Target, a DUF4258 domain-containing protein: MKVGDVVSEALDFGVDWEEAERMDQTQRGVIFSKSKGLFHVLWFDTQESSSRTDYWARSKSVRVINENR

Starting nanobody (VHH): QVQLQESGGGLVQAGGSLRLSCTYSGQTSNLKILGWFRQAPGKERETVATINTYNGRTQYADAVKGRFTISRDNAKDTVYLEMNSLKPEDTAVYYCASVTLLSSSSADINWGQGTQVTVSS

Backbone model:
Amino acid sequence: MKVGDVVSEALDFGVDWEEAERMDQTQRGVIFSKSKGLFHVLWFDTQESSSRTDYWARSKSVRVINENR
Amino acid sequence: QVQLQESGGGLVQAGGSLRLSCTYSGQTSNLKILGWFRQAPGKERETVATINTYNGRTQYADAVKGRFTISRDNAKDTVYLEMNSLKPEDTAVYYCASVTLLSSSSADINWGQGTQVTVSS
Repeated sequence: MKVGDVVSEALDFGVDWEEAERMDQTQRGVIFSKSKGLFHVLWFDTQESSSRTDYWARSKSVRVINENR
Repeated sequence: QVQLQESGGGLVQAGGSLRLSCTYSGQTSNLKILGWFRQAPGKERETVATINTYNGRTQYADAVKGRFTISRDNAKDTVYLEMNSLKPEDTAVYYCASVTLLSSSSADINWGQGTQVTVSS
């Protein structure tokens, strides 16, 4: 997961992303930056940013959704 | 496929202003997001500003809030970044990008070639 990746996350952390997607309970954002194990995400729908951990990035609750070489 | 071309970069003194332009073309009917990103030497790429093509909502990185303005001219297929009160820290290559959300599980992102902005003290 890197800067410029587009992500979709379940609104309830810990919920399987596929389940959240079926329920239309996801949000999308772009990775701004990363430092010291934190990912800084800009959320498109809320127009706010937040920090996410490496644990979140590896979780079942989030997915990279862009083809990004 | 969406094609993007930036222009308007250059050398400017601190406190100055600059306007970047980005024209986009191709399969543009599916665009969700247009935005500006930047990458400075020795740093990772970061998002500067985005605009939602459906509702016009904008978002800015904290470092540029109040100084930069993103806008769009739908008739000219152009997105702008108006940069005011420029600082040396704003020195970077600026990239225009488009995001197409194909579904809740798939997106496509396209990048322009970049335009250099250099802010001297």

Residues are numbered sequentially along each chain, not by an antibody scheme. Structures and outcomes alike are computed, with no assay behind them.

The site spans a strand surface, neighbouring loops and a helical stretch. In the starting model, the binder's I33 (CDR1) rests on target F44 and its framework T47 on target F32, while CDR2 meets target L42 and Q47. CDR3 reaches target V6, W17, E21, R28 and the I65 to E67 loop. Each variant is made from the baseline, the best design so far, and compared with it.

## Variant 1: A107Y

The mutation under evaluation is A107Y, and the result is a looser predicted binder than the baseline. In CDR3, A107 nestles against target V6, I65 and N66 while its backbone hydrogen-bonds to that of I65 and E67. The tyrosine variant has no reliable pose, suggesting that a ring cannot fit where the backbones run so close. The baseline stands.

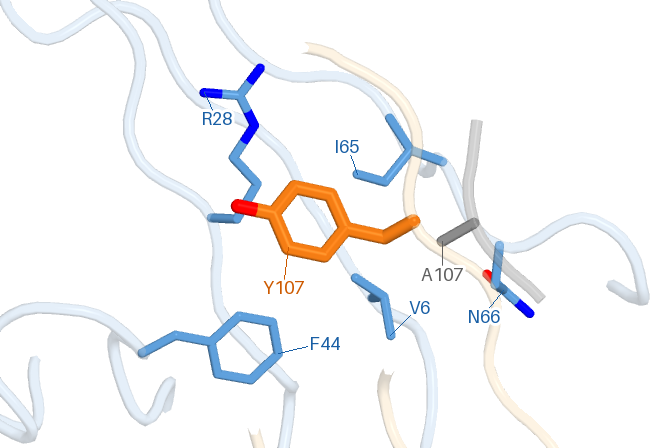
A107Y near target V6, I65 and N66, with the old side chain gray, the new one orange and target residues blue. These views use one predicted model apiece and draw its polar contacts as dashes; the text follows the consensus of the predictions, so the two can differ.

## Variant 2: R57T, S104D, A107T

The predicted binding outcome for R57T, S104D and A107T is a loss. Beforehand, R57 in CDR2 lies against target Q47 and S104 in CDR3 hydrogen-bonds to target E21; afterwards, placement is uncertain. Aspartate might repel E21, and branched threonine might crowd position 107, but the effects cannot be separated. None is kept.

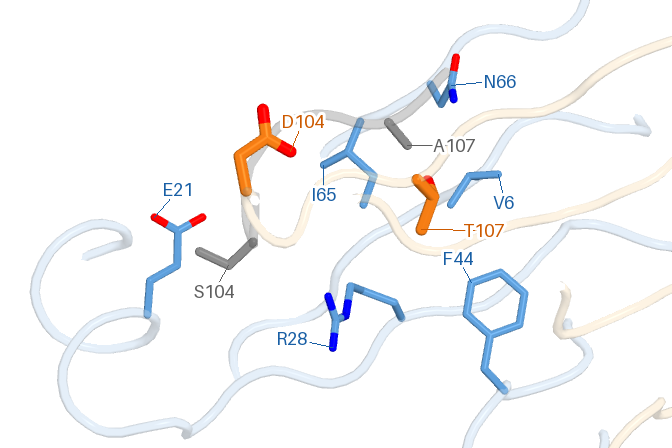
A107T and S104D with target V6, E21, R28, I65 and N66.

## Variant 3: S104G

With S104G in place, the target is predicted to be engaged about as well as by the baseline. Glycine gives up the hydrogen bond to target E21, and the pose shifts, taking A107 off target I65 and I109 off target N66. These losses do not explain the even result, though the serine's bond appears dispensable here. S104 stays.

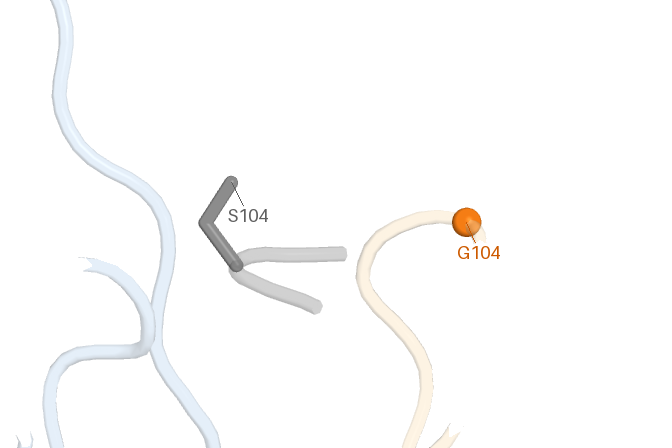
S104G, with the old binder laid onto the new pose and no target residue close enough to draw.

## Variant 4: I109R

Following I109R, the target is expected to be bound better than by the baseline. This CDR3 isoleucine touches only target N66. Arginine keeps that contact, adds packing on target V6 and hydrogen-bonds to the backbone of target G4. A side chain able to donate hydrogen bonds seems to suit this partly polar spot. The variant becomes the baseline.

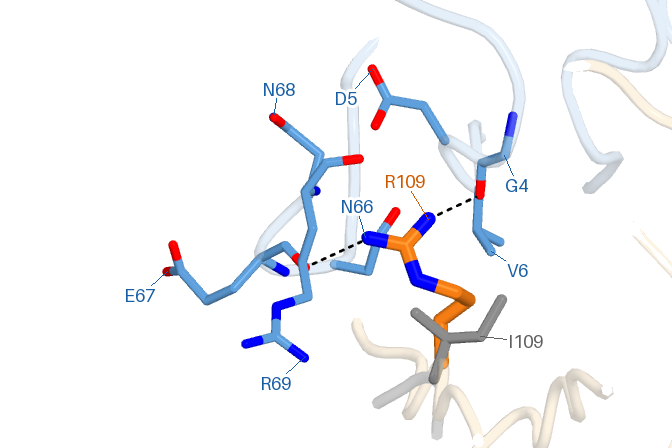
I109R among target G4, V6 and N66.

## Variant 5: N52I, L101E, R109S

N52I, L101E and R109S together give a much looser predicted binder. In the baseline, N52 in CDR2 touches target Q47, L101 in CDR3 lies on target R28 and F44, and R109 reaches target G4, V6 and N66. The variant cannot be placed with confidence, so no individual mutation can be blamed. The baseline is unchanged.

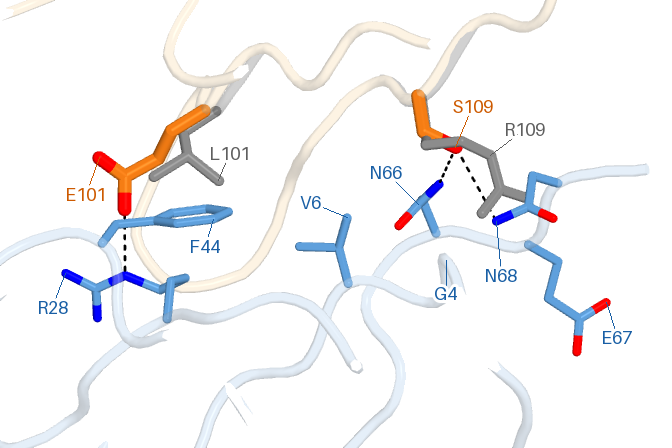
R109S and L101E with target G4, V6, R28, F44 and N66.

## Variant 6: S104T

For S104T, the computed binding outcome is a loss. Threonine retains the hydrogen bond to target E21 but loses the one that the serine's backbone makes to target S8 in this baseline. The added methyl may nudge the loop out of position. Serine is retained.

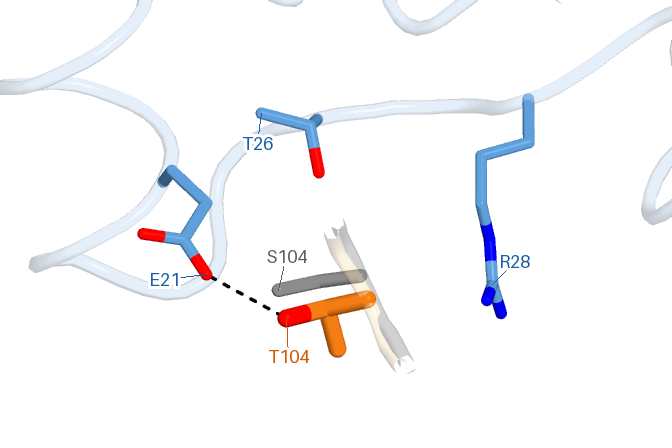
S104T beside target E21, T26 and R28.

## Variant 7: T50M, R109S

With T50M and R109S in place, the modelled binder engages the target better. In CDR2, T50 touches only target F32, whereas the longer methionine also reaches V30, covering more hydrophobic strand surface. S109 gives up target G4 and V6 but hydrogen-bonds to N66. Elsewhere, framework R45 bonds to the backbone of target V3, A107 gains packing on target N66, and Q59 leaves target L42. The pair shares the credit and enters the baseline.

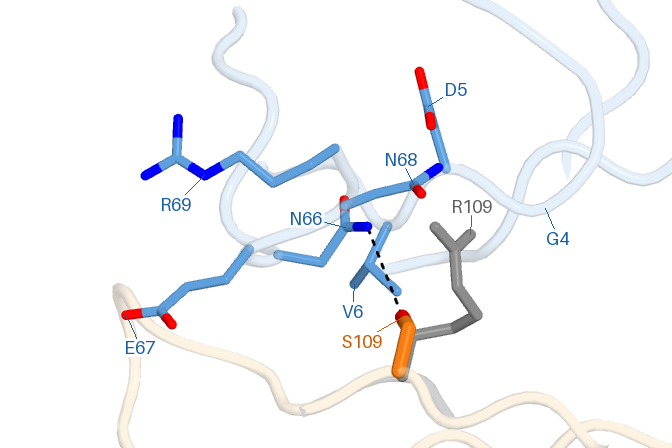
R109S near target G4, V6 and N66.

## Variant 8: V99T, S106L, S109P

After V99T, S106L and S109P, all in CDR3, predicted binding is far worse. V99 normally sits on target V6 and F44, S106 grazes target I65, and S109 bonds to target N66. No dependable pose emerges. Threonine could put a hydroxyl into a greasy contact, and proline removes both a hydroxyl and a backbone NH, but either cause is conjecture. All are dropped.

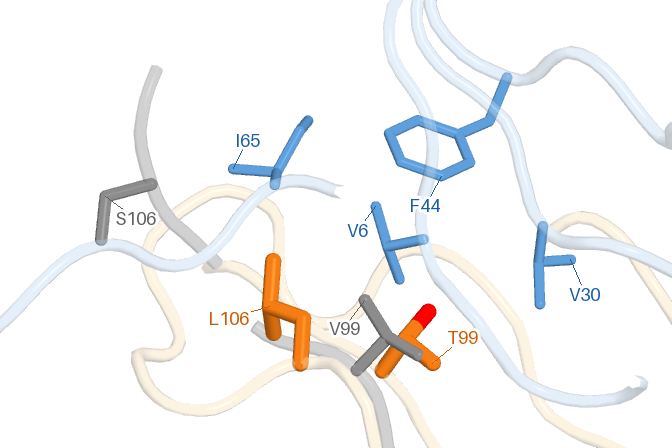
V99T and S106L with target V6, V30, F44 and I65.

## Variant 9: T100S, L101E, S106R

This variant carries T100S, L101E and S106R, and it is a tighter predicted binder. Position 100 has no lasting target contact either way. E101 preserves leucine's packing on target R28 and F44 and adds a salt bridge to R28. R106 replaces a glancing touch on target I65 with a salt bridge to E67. Charge pairing plausibly drives the gain, even though binder D108 now lies near the like-charged target E67. All three are carried forward.

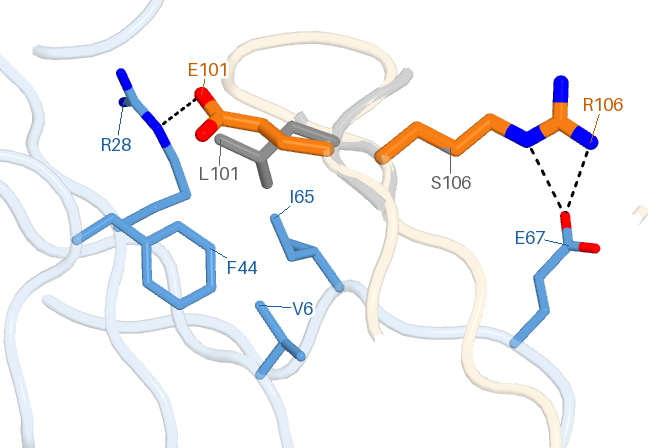
L101E and S106R with target R28, F44, I65 and E67.

## Variant 10: S103P

S103P brings a large predicted loss in binding. This CDR3 serine only brushes target R28 and I65, and proline makes no stable contact. The damage appears nearby: S104 loses target E21, S105 leaves target W17, and A107 loses its backbone bond to target I65. Binder E101 also ends up near the acidic target D45. Proline probably distorts the loop, and S103 stays.

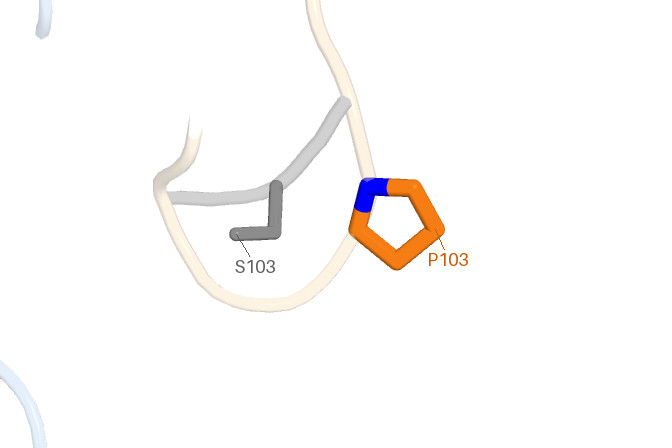
S103P, with no target residue close enough to draw.

## Variant 11: Q59Y, E101Q

With Q59Y and E101Q, the target is engaged far worse in the prediction. In CDR2, tyrosine extends glutamine's packing on target F32 to L42. Q101 keeps target F44 and hydrogen-bonds to D45, but gives up R28 and its salt bridge. Binder N52 and R57 both leave target Q47. These losses may outweigh the new contacts, including I33 on target V30. The baseline holds.

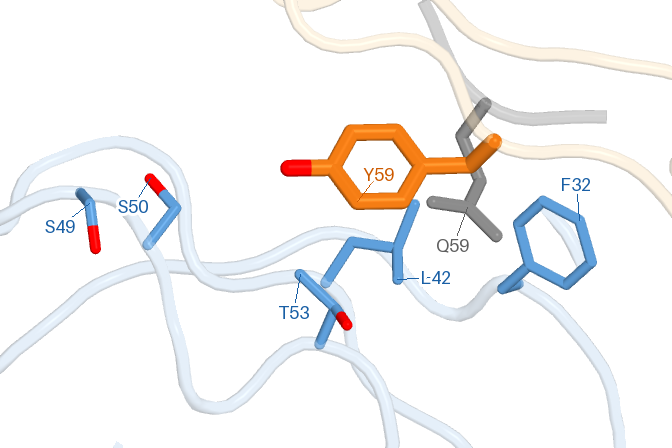
Q59Y near target F32, L42 and S49.

## Variant 12: I33A, R106Y, S109A

Following I33A, R106Y and S109A, the target is expected to be bound much less well. The variant has no trustworthy pose. Each mutation removes a working group: the bulk of I33 on target F44, the charge of R106 opposite target E67, and the hydroxyl of S109 beside target N66. Any of these could contribute, and none of the mutations is kept.

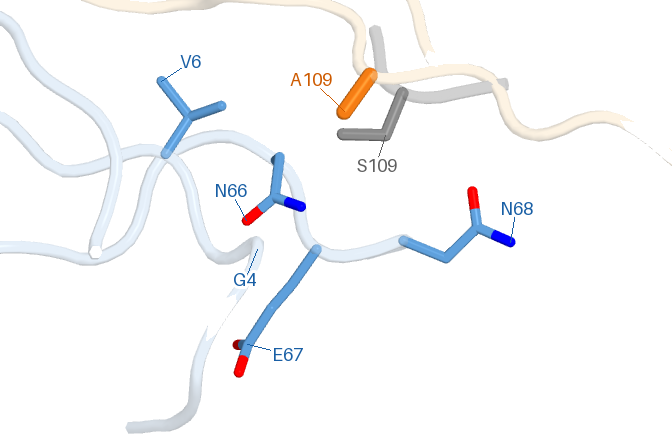
S109A near target N66, E67 and N68.

## Variant 13: Q59R, S104K, S105H

Q59R, S104K and S105H yield a looser predicted binder. R59 stays on target F32 and adds a hydrogen bond to S49. K104 exchanges bonds to target S8 and E21 for a salt bridge to D24 and packing on R28. H105 keeps target W17 and picks up E21. However, target E67 loses both its salt bridge with R106 and its backbone bond with A107, perhaps because the larger residues displace CDR3. The baseline remains.

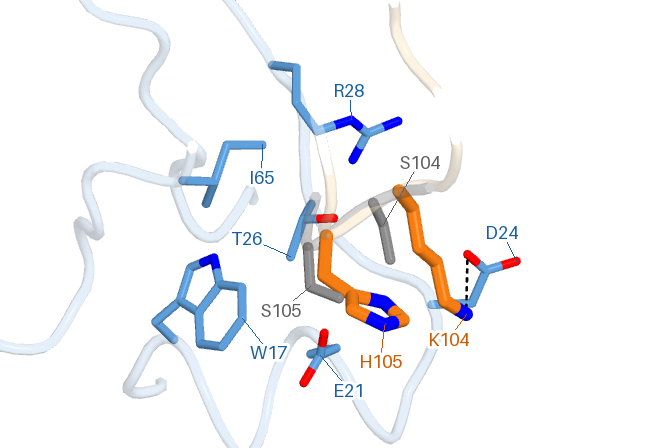
S104K and S105H with target W17, E21, D24 and R28.

## Variant 14: S103Q

The computed binding outcome for S103Q is a large loss. The serine's contact with target R28 and I65 is marginal, and the glutamine variant has no settled pose, so contacts explain little. Taken with the proline result, this suggests that serine supports the shape of CDR3. It is retained.

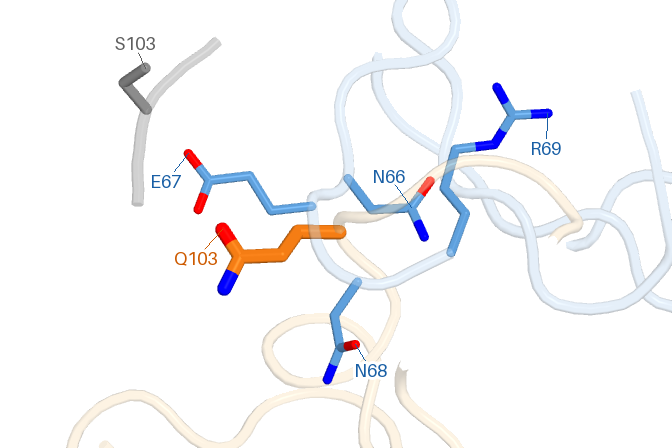
S103Q, with the variant laid onto the baseline's pose and target N66, E67, N68 and R69 drawn.

## Variant 15: A107L

With A107L in place, predicted engagement is far worse. Alanine's close fit against target V6, I65 and N66 gives way to an uncertain pose. Leucine is hydrophobic too, so size is the likely problem, as with tyrosine: extra bulk could pry the paired backbones apart. A107 stays.

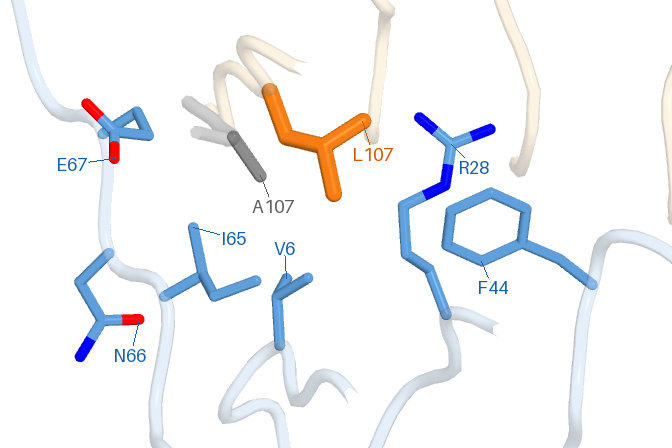
A107L among target V6, I65, N66 and E67.

## Variant 16: K32R, E101D, D108G

Following K32R, E101D and D108G, binding is predicted to be much weaker. Locally, the changes look helpful. R32 in CDR1 keeps lysine's contact with target F44 and adds a salt bridge to D45, D101 still pairs with target R28, and G108 removes an acid from beside target E67. Yet S104 loses target E21 and R106 loses E67, possibly because glycine or the shorter aspartate alters CDR3. The set is discarded.

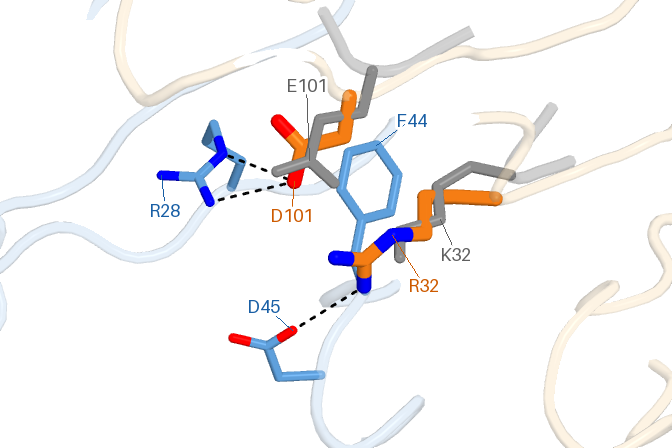
E101D and K32R with target R28, F44 and D45.

## Variant 17: I33L, R57E, E101L

The combination of I33L, R57E and E101L is a far looser predicted binder. L33 still meets target F44. E57 leaves target Q47 and only skims target R52, while L101 keeps its packing but cannot form a salt bridge with target R28. Binder N52 also loses target Q47, and S105 loses target W17. Despite some new contacts, the pattern resembles variant 11, pointing tentatively to the Q47 contacts and the charge at 101. The baseline stands.

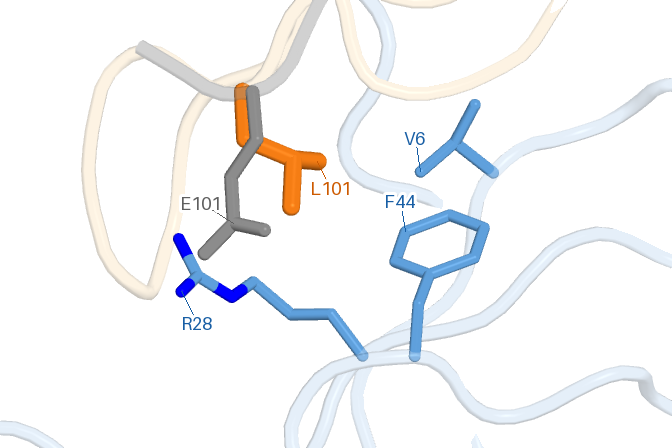
E101L with target V6, R28 and F44.

## Variant 18: K32P, S104I, S109R

For K32P, S104I and S109R, the predicted binding outcome is a heavy loss. The baseline uses K32 against target F44, S104 against target S8 and E21, and S109 against target N66 and E67; the variant's placement is unresolved. Arginine at 109 helped earlier, so proline in CDR1 and the branched residue at 104 are likelier suspects, though neither is isolated. None is adopted.

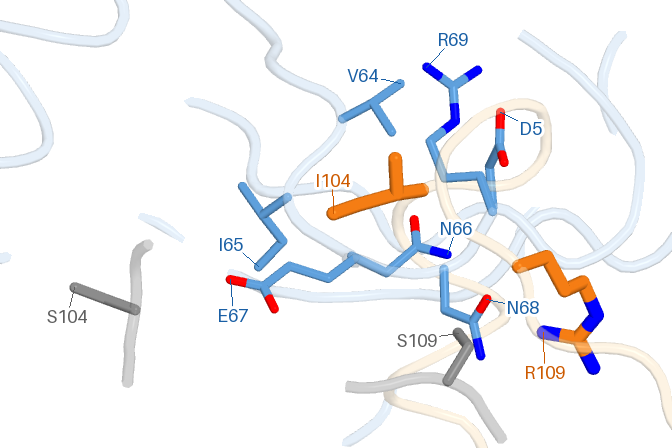
S104I and S109R, with the variant laid onto the baseline's pose near target I65, N66, E67 and N68.

## Variant 19: I33F, N52I, D108T

With I33F, N52I and D108T in place, the target is predicted to be engaged better. F33 covers target V30 as well as F44. I52 trades a hydrogen bond to the target F44 backbone and contact with Q47 for packing on L42 and F44. T108 removes the negative charge beside target E67 and only lightly touches E67 and N68. Binder F37, Y54 and Q59 gain target G4, D45 and L42 respectively, while A107 leaves target V6. Fuller hydrophobic coverage and less repulsion are plausible joint causes, and this becomes the baseline.

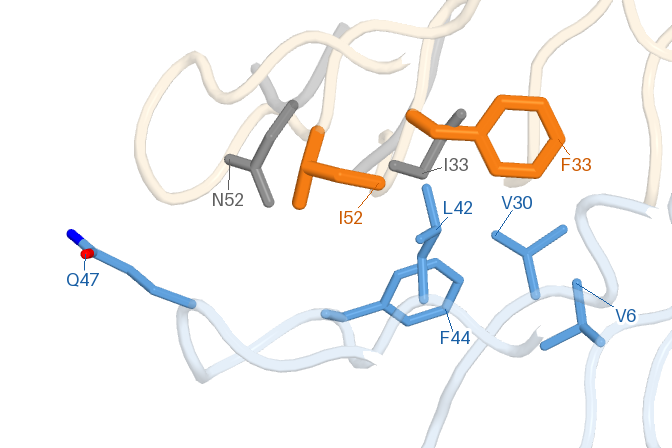
N52I and I33F with target V30, L42, F44 and Q47.

## What the target wants

The best design overall is variant 19, with a confidently modelled interface and far better predicted binding than the start. It carries I33F, T50M, N52I, T100S, L101E, S106R, D108T and I109S.

Final sequence: QVQLQESGGGLVQAGGSLRLSCTYSGQTSNLKFLGWFRQAPGKERETVAMIITYNGRTQYADAVKGRFTISRDNAKDTVYLEMNSLKPEDTAVYYCASVSELSSSRATSNWGQGTQVTVSS

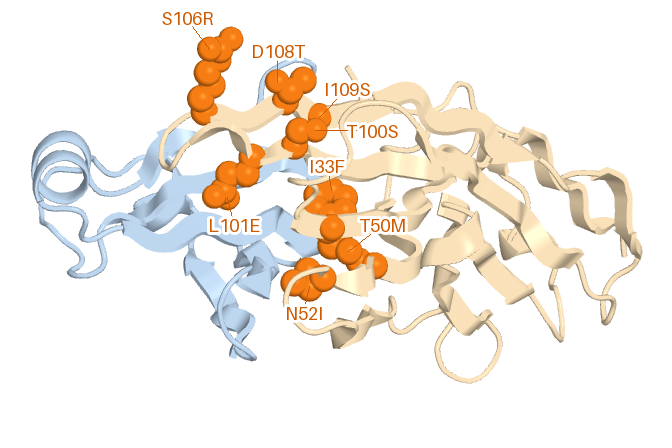
The final complex, with the target pale blue, the binder pale orange and side chains that differ from the start as orange spheres.

The predictions favor hydrophobic side chains at binder positions 33, 50 and 52, covering target V30, F32, L42 and F44, with V99 against target V6. Around this patch, binder K32 pairs with target D45, and R57 bonds to the backbone of target Q47 and E48.

In CDR3, they favor a small A107 whose backbone pairs with target I65 and E67, a positive R106 opposite E67, an uncharged residue at 108, and a hydrogen-bond donor at 109. Serines at 103 to 105 suit the stretch that reaches target W17 and E21. Glutamate at 101 is favored more tentatively, since its salt bridge to target R28 is not a steady feature of the final model.

The clearest things to avoid are bulk at 107, proline or glutamine at 103, threonine at 104, and new contacts that cost CDR3 its hold on target E67. Preferences drawn from grouped mutations depend on context: I52, E101 and S109 fare badly together in variant 5, yet all appear in the best predicted design.